# Sequence changes in an 88-residue minibinder against a bacterial core-binding domain

A helical tyrosine is the most distinctive feature of the site studied here: one aromatic side chain that several parts of the binder meet at once. It belongs to a core-binding (CB) domain-containing protein from Bacteria, and the binder is a minibinder of 88 residues. Structures and outcomes alike are computed by a structure prediction model, and no experiment has confirmed any of them.

Target sequence: MTPIASHIEAFLRDYLPKQRGASQHTSDTYAYGFKLLFNFASQRLKRRPSELGLEQIDAPLVADFLEHLETDRHNQSTSRNVRLAAIKAFFRFLYNGARPHSAFISGAQCS

Starting design: MDEKLEKLYEQYQKEGTPESLSLFLIQANGLAVIAFLESEEGKKFAKKFSKLRENFKKDPSPEKFDAIVKVIAAYLKNSPDPKDFLNQ

Structure prediction before any mutation:
Amino acid sequence: MTPIASHIEAFLRDYLPKQRGASQHTSDTYAYGFKLLFNFASQRLKRRPSELGLEQIDAPLVADFLEHLETDRHNQSTSRNVRLAAIKAFFRFLYNGARPHSAFISGAQCS
Amino acid sequence: MDEKLEKLYEQYQKEGTPESLSLFLIQANGLAVIAFLESEEGKKFAKKFSKLRENFKKDPSPEKFDAIVKVIAAYLKNSPDPKDFLNQ
């Protein structure tokens, strides 16, 4: 989980609580959504989550993930919207460069 | 928000290396994911970008790269965000 995982950790542990004032509940909810996303991506791409790069989480993958959530009878529209919000917030965090950019040097670029 | 993308575009134009290209495409991918999640216009852009990126990866050429840049520039020109990085 080296290239994308460190960015997730910075987003959840630092950016959300310190810069956005997010509650622990919000951070935990977002973390669960990312776990679901990475498991989905890992299975679709036949890669371990630690092998996932930022460029592999693209718009078609995210679209398929959100549709997957809609077809699961245990995922309601509210749950899908929470996952969407988490993904959008994370990619905005990466795109704006609010956290370290050094991970991009090895071909795993954010923002 | 597109300031960083513009810098990476210019860096690739200057250096022409696989690394600089990768950095630009990774940043552009981030824009496409955000756009997809923001609006119907963003979904259209993200779909076009994803197809063009896949075609470019299969058979790289300057024309295909230019097509990617043009789609990005068109999206950013219609965005409420500031300045188009292609000087448009």

The tyrosine is Y95 of the target. In the starting design, binder residues M1, Q27, L31 and I34 all rest against it, and Q27 also hydrogen-bonds to its backbone. Nearby on the target lie two positive residues, K88 and R92, which form salt bridges with binder E38. Further along, target residues L54, A59, P60, A63 and F91 offer mostly nonpolar surface, while D58 pairs with binder R53. Most of the binder's contacts come from its helix 2. Each variant below is compared with the working design, meaning the best design up to that point.

## 1. L8F, L31K and L37F

This variant changes L8 in helix 1 and L31 and L37 in helix 2. It is predicted to weaken binding by a large margin, and the working design stays as it was. Before the change, L31 lies against target Y95 and L37 against L84 and K88, while L8 has no lasting contact. Afterwards the model finds no reliable placement for the binder, so no new contacts can be read. The lysine may contribute by putting a charge where a nonpolar side chain met Y95, but the three mutations are not separated.

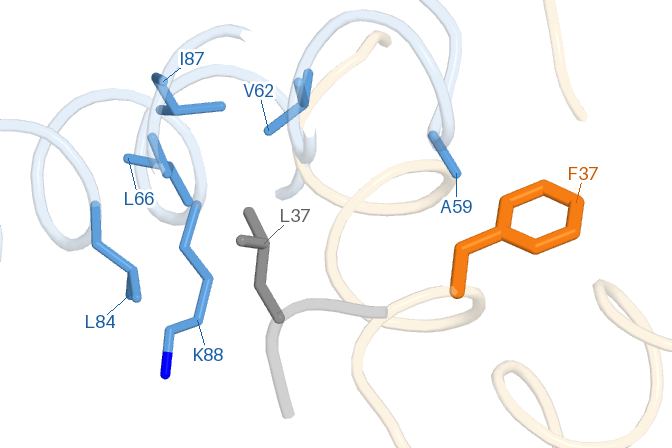
L37F, with the old side chain in gray, the new one in orange and target residues A59, V62, L66, L84, I87 and K88 in blue; the variant is laid onto the earlier design's pose. Throughout, dashed lines are the polar contacts of just the one model drawn; the text counts only contacts that most of the models share.

## 2. L23I, I26M and N29H

All three mutations fall in helix 2. Predicted binding is reduced, and the variant is set aside. M26 keeps the contact with target L54 and adds H7 and L94. H29 keeps its hydrogen bonds to the backbone of L54 and I57 and touches E55 and F91 as well as D58. Position 23 has no lasting contact either way. The binder shifts, however: I34 leaves Y95, S50 leaves P60, and R53 loses its hydrogen bond to the backbone of E55. The larger side chains at 26 and 29 may cause that shift, so local gains come with losses elsewhere.

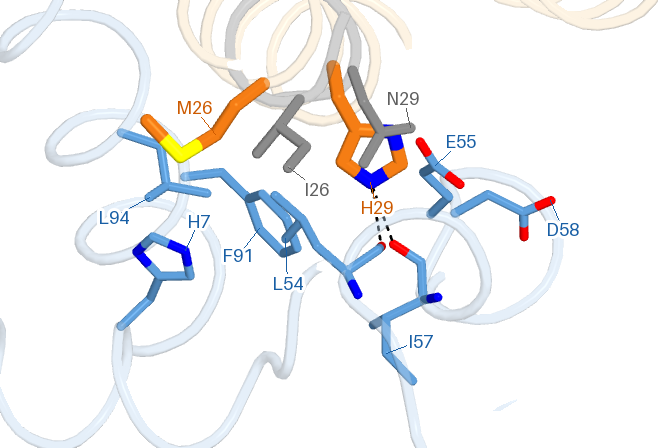
N29H and I26M near target residues H7, L54, E55, I57, D58, F91 and L94, with the old binder laid onto the new pose.

## 3. D2F, A32E and F36Y

D2 sits in the N-terminal loop, and A32 and F36 in helix 2. The variant is predicted to destabilize the complex strongly, leaving the working design in place. Residue 2 only grazes target Y95 before and after. E32 gains a hydrogen bond to the backbone of A59 and a firmer contact with that residue, and Y36 still covers A59 and A63. Nothing in these contacts explains so large a loss, and the mutations cannot be told apart.

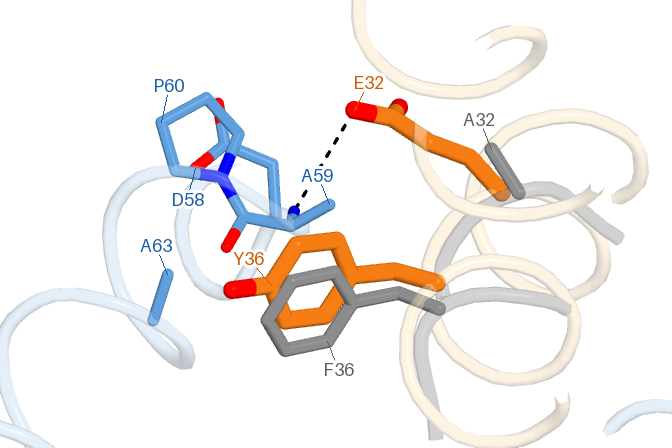
F36Y and A32E near target residues D58, A59, P60 and A63.

## 4. G30H, S50T and D66E

G30 is in helix 2, S50 in helix 3 and D66 in helix 4. The modelled interface improves, and all three mutations are carried forward. G30, with no side chain, only grazes target F91 and Y95; H30 lies against L54, F91, L94 and Y95. T50 keeps the serine's contact with P60, and residue 66 touches nothing on the target in either form. K4 now reaches Y95, although N29 and R53 each lose a backbone hydrogen bond, to L54 and E55 respectively. The histidine's aromatic ring, filling space among nonpolar residues, is a plausible source of the gain, but the trio was changed together.

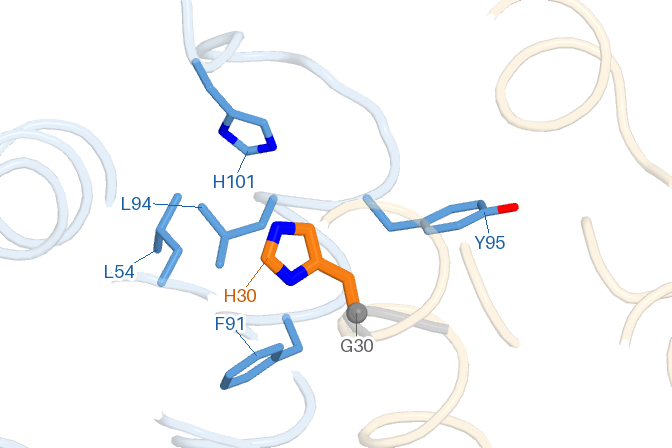
G30H near target residues L54, F91, L94, Y95 and H101.

## 5. L23F, Q27V and L31H

These mutations line one stretch of helix 2. Together they are predicted to weaken binding, so the working design is kept. F23 trades a faint touch on target H101 for contact with A98. H31 still rests on Y95. V27 touches Y95 and A98 but no longer hydrogen-bonds to the backbone of Y95, since valine has no polar group to offer, and this may account for part of the loss. The binder also shifts, bringing K4, L8 and Q11 toward A98 and P100 without an overall benefit.

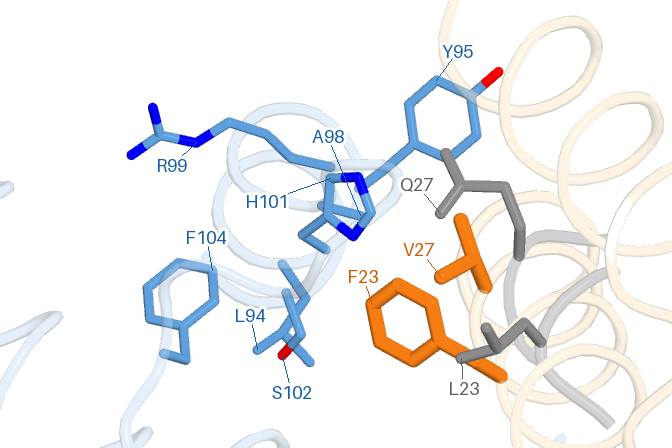
L23F and Q27V near target residues L94, Y95, A98, R99, H101, S102 and F104.

## 6. L31A

Here L31, in the middle of helix 2, is the only residue changed. Predicted binding is greatly reduced, and leucine stays. A31 still meets target Y95, but the binder shifts: D2 and K4 lose their contact with the same tyrosine, and E38 loses its salt bridge with K88. Alanine is much smaller than leucine, so it probably fills less of the space beside Y95.

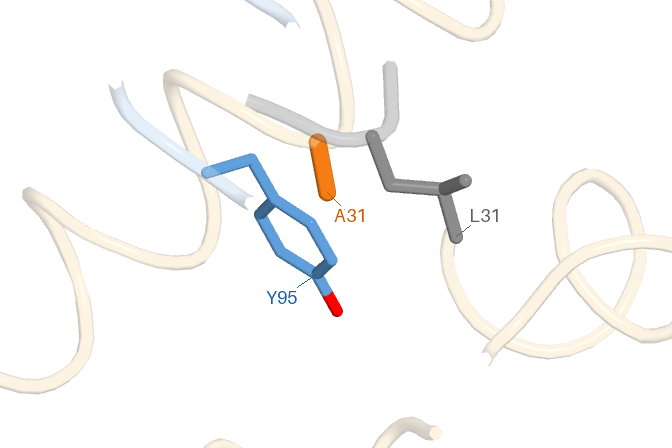
L31A near target residue Y95.

## 7. L23H

L23, also in helix 2, changes alone. Predicted binding is essentially unchanged, and the working design is retained. The leucine only brushes target H101, and the histidine makes no lasting contact at all. K4 drops away from Y95 as well, with little apparent cost. Position 23 probably matters little because it had so little contact to lose.

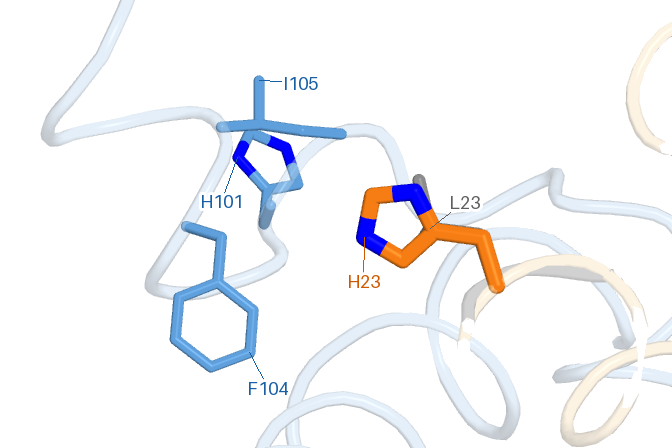
L23H near target residues H101, F104 and I105.

## 8. H30D

This single mutation replaces the helix 2 histidine brought in with G30H. It is predicted to destabilize the complex by a wide margin, so H30 remains. The histidine lies against target L54, F91, L94 and Y95; with aspartate, the model no longer settles on a dependable placement. Aspartate is smaller, has no ring and carries a negative charge, a likely mismatch for a largely nonpolar patch.

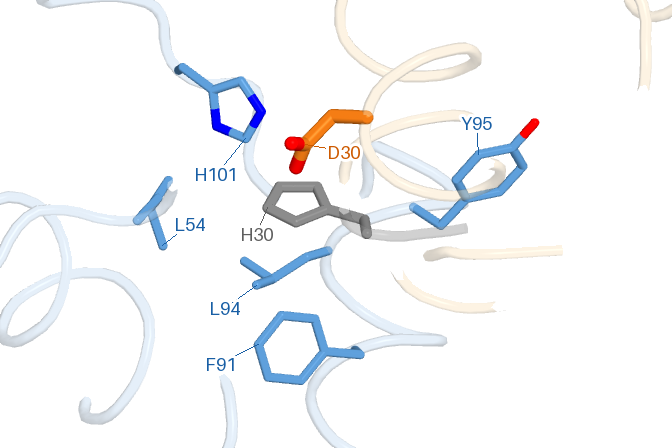
H30D near target residues L54, F91, L94, Y95 and H101, with the variant laid onto the earlier design's pose.

## 9. Q27Y, H30R and T50V

Two helix 2 residues and one in helix 3 change together. The modelled interface deteriorates, and none of the three is kept. Y27 still lies against target Y95 but exchanges the hydrogen bond to its backbone for one to the backbone of A98. R30 gains a hydrogen bond to the backbone of L94 yet loses contact with L54. V50 covers P60 just as threonine does. L31, itself unaltered, no longer rests on Y95. The bulkier residues at 27 and 30 may crowd it out, though the contacts do not prove this.

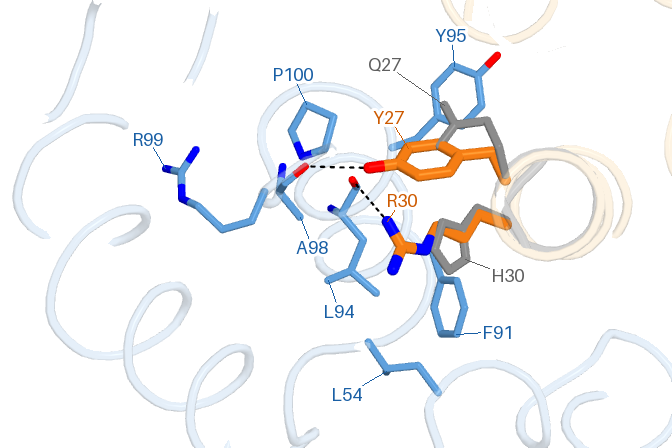
H30R and Q27Y near target residues L54, F91, L94, Y95, A98, R99 and P100.

## 10. E38L

E38 lies toward the end of helix 2, facing target K88 and R92, and is the only residue altered. The variant is predicted to strengthen binding, and L38 joins the working design. On paper this is surprising: the glutamate's salt bridges with both positive residues disappear, and L38 only grazes K88. Elsewhere, I26 meets L54, F85 meets K88 and L86 meets R92, while I34 lets go of R92. In the model, the contacts gained by these neighbors may outweigh the lost charge pairs.

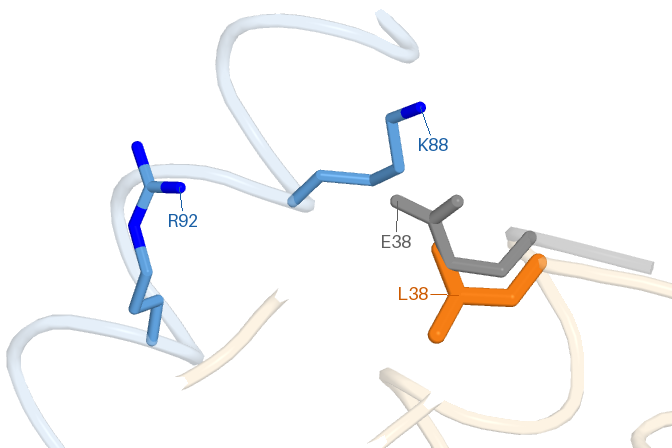
E38L near target residues K88 and R92.

## 11. I26T, F85W and L86I

I26 is in helix 2; F85 and L86 are in helix 5, near the C-terminus. Predicted binding falls sharply, and the working design stands. T26 only grazes target L54 and E55. F85 had covered K88 and R92, with a backbone hydrogen bond to R92, whereas W85 keeps no lasting contact. L86 had rested on R92 and Y95, its backbone bonded to N96, but I86 merely brushes R92. Q88 also loses its hydrogen bond to R92. Tryptophan may be too large for the place phenylalanine occupied, but the three effects are not separated.

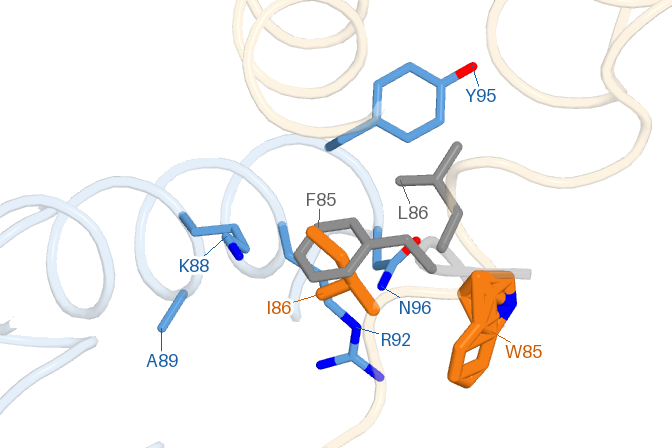
F85W and L86I near target residues K88, A89, R92, Y95 and N96.

## 12. L86E

Only the helix 5 leucine is replaced. The variant is predicted to weaken binding, and L86 is kept. E86 just grazes target R92 and N96, so the contact with Y95 and the backbone hydrogen bond to N96 are both gone. K4 and L5 also leave Y95, and F85 leaves K88. N29 and K57 pick up new polar contacts with L54 and E55, which do not make up the difference. Although glutamate is opposite in charge to R92, it probably suits the nonpolar side of this contact less well than leucine.

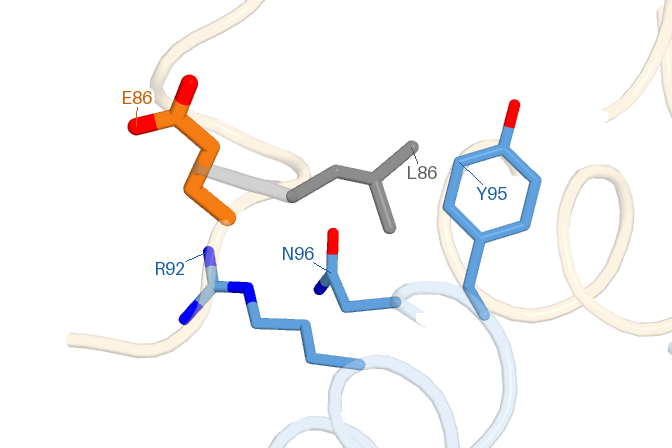
L86E near target residues R92, Y95 and N96.

## 13. I26L

One helix 2 side chain gives way to its isomer. Predicted binding holds level, and the isoleucine is retained. L26 still rests against target L54 and also touches E55. The two side chains match in size and polarity, which fits the absence of any clear change.

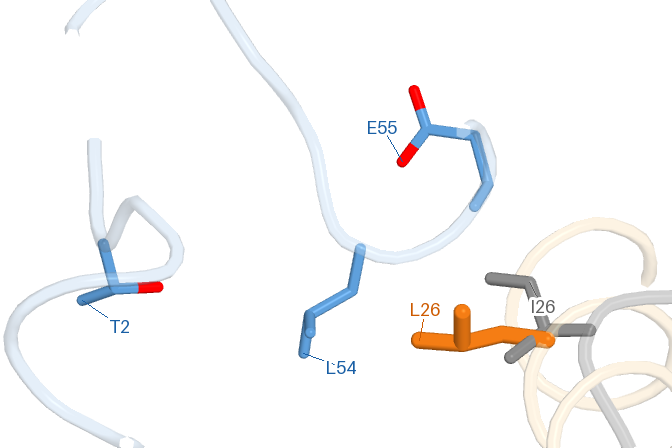
I26L near target residues T2, L54 and E55.

## 14. D2F, I26K and A32W

The N-terminal loop and two helix 2 positions change at once. The complex is predicted to be strongly destabilized, and the mutations are dropped. In the working design, D2 hydrogen-bonds to target Y95, I26 lies against L54 and A32 only grazes A59. No trustworthy placement emerges for the variant, so its contacts are unknown. K26 puts a charge where a nonpolar residue met L54, one possible contributor among three.

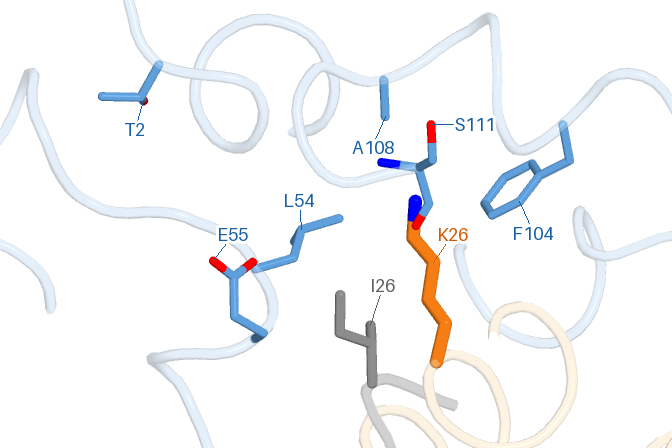
I26K near target residues T2, L54, E55, F104, A108 and S111.

## 15. L31M, I34F and L86G

This variant joins two helix 2 mutations with one in helix 5. Its modelled interface deteriorates severely, and the working design is unchanged. M31 keeps its place on target Y95, and F34 extends from F91 to K88 and R92. G86 retains only a backbone hydrogen bond, now to R92 instead of N96. K4 and L5 leave Y95, and F85 leaves K88. Glycine has no side chain to cover R92 and Y95, a likely part of the loss.

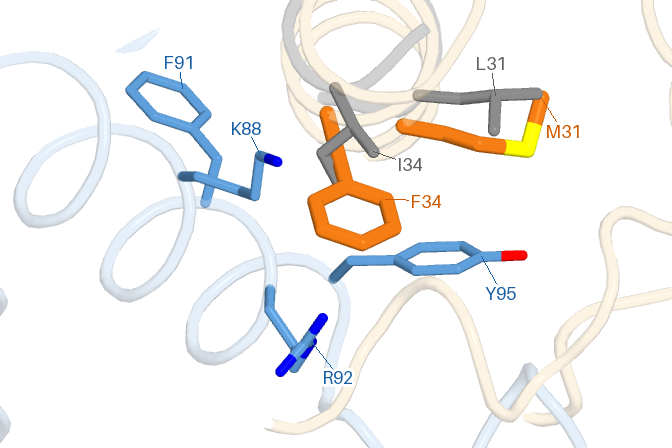
I34F and L31M near target residues K88, F91, R92 and Y95.

## 16. V33M

V33, in helix 2, is replaced on its own. Predicted binding is much reduced, and valine stays. M33 keeps the contacts with target D58 and F91 and adds A59 and V62. Around it, L5 leaves Y95, N29 leaves D58 and L37 leaves I87. The longer methionine probably gains its own contacts by disturbing its neighbors'.

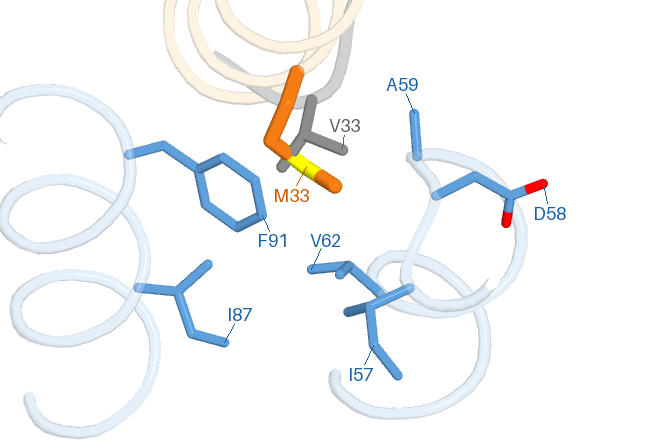
V33M near target residues I57, D58, A59, V62, I87 and F91.

## 17. Q27E, T50M and L86P

Helices 2, 3 and 5 each take one mutation. The variant is predicted to weaken binding heavily, and nothing is carried forward. Q27 hydrogen-bonds to the backbone of target Y95, T50 covers P60, and L86 touches R92 and Y95 while its backbone bonds to N96. With all three replaced, the model gives no reliable placement. Proline's backbone is less able to hydrogen-bond than leucine's, which may hurt at position 86, but the blame cannot be divided.

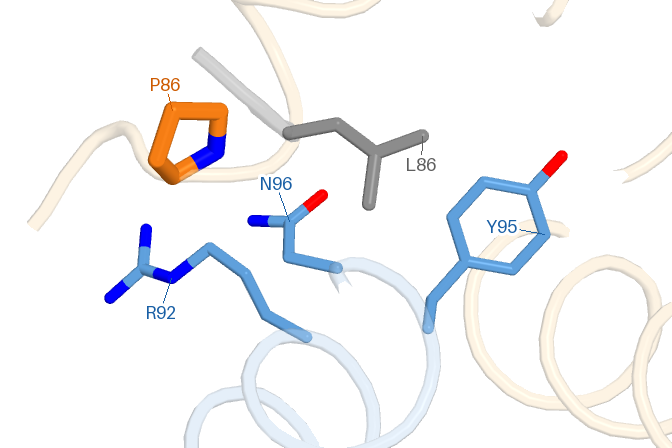
L86P near target residues R92, Y95 and N96, with the variant laid onto the earlier design's pose.

## 18. I26F, L31I and R53K

Two helix 2 residues and one in helix 3 are altered. Predicted binding drops by a large margin, and the working design holds. F26 reaches target E55 and P100 as well as L54, and I31 remains on Y95. K53 keeps the positive charge but only grazes D58, without the arginine's salt bridge. K4 gains a hydrogen bond to the backbone of Y95, yet L5 leaves that tyrosine and H30 leaves L54. The loss of the salt bridge is one plausible cost among several.

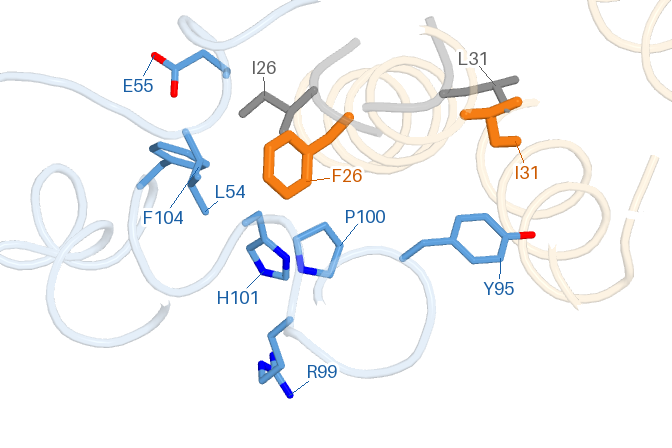
I26F and L31I near target residues L54, E55, Y95, R99, P100, H101 and F104.

## 19. L5F, Q27I and A46F

L5 is in helix 1, Q27 in helix 2 and A46 in helix 3. The complex is predicted to be far less stable, and the mutations are not adopted. The binder takes up a different pose. F5 loses the leucine's contact with target Y95, and F46 loses a faint touch on A59. I27 lies against L54, L94 and Y95 but cannot replace the glutamine's hydrogen bond to the Y95 backbone, a probable share of the loss.

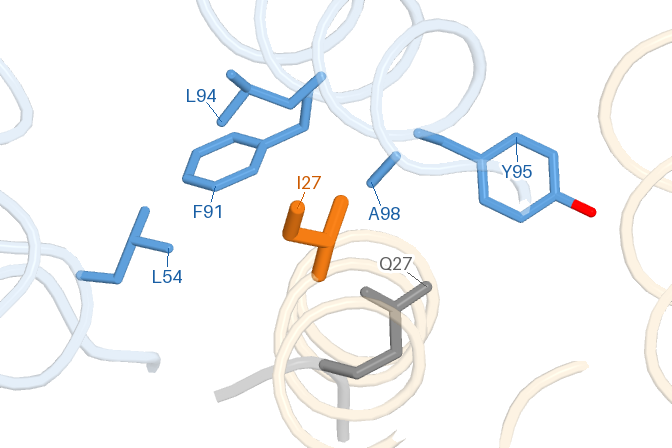
Q27I near target residues L54, F91, L94, Y95 and A98.

## The best design

The best design carries G30H, S50T, D66E and E38L. Its predicted binding is far stronger than that of the starting design, and the model places it with confidence.

Final design: MDEKLEKLYEQYQKEGTPESLSLFLIQANHLAVIAFLLSEEGKKFAKKFTKLRENFKKDPSPEKFEAIVKVIAAYLKNSPDPKDFLNQ

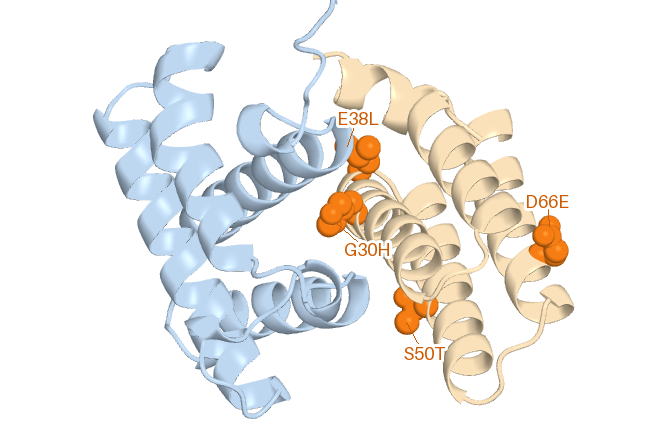
The whole final complex, with the target in pale blue, the binder in pale orange and the side chains that differ from the start as orange spheres.

## What this target wants from a binder

The predictions favor a nonpolar helix 2 centered on target Y95, supported by the binder's two ends. Position 31 calls for leucine: alanine alone is costly, and lysine, histidine, methionine and isoleucine all appear in weaker combinations. Position 30 favors histidine among L54, F91, L94 and Y95. Aspartate alone fails badly there, arginine does worse in company, and the gain over glycine came with two other mutations.

Position 27 appears to need glutamine, which pairs contact with a hydrogen bond to the Y95 backbone. Valine, tyrosine, glutamate and isoleucine all accompany losses, though never alone. Position 26 wants a mid-sized nonpolar side chain against L54, with isoleucine and leucine equivalent. At position 33, compact valine is favored over methionine.

Near K88 and R92, opposite charge is not a dependable guide. Leucine beats glutamate at both 38 and 86, each tested singly. F85 and L86 are best left in place, although the evidence on F85 comes from one combination. Keeping R53 opposite D58 and a small residue at 32 also seems prudent, again on combined evidence. Position 23 tolerates histidine and offers little to gain.

The predictions advise against charge within the nonpolar patch, against added bulk where the fit is already close, and against judging a mutation by its own contacts alone. Several variants gain contacts at the mutated residue while losing them nearby, and are still predicted to bind less well.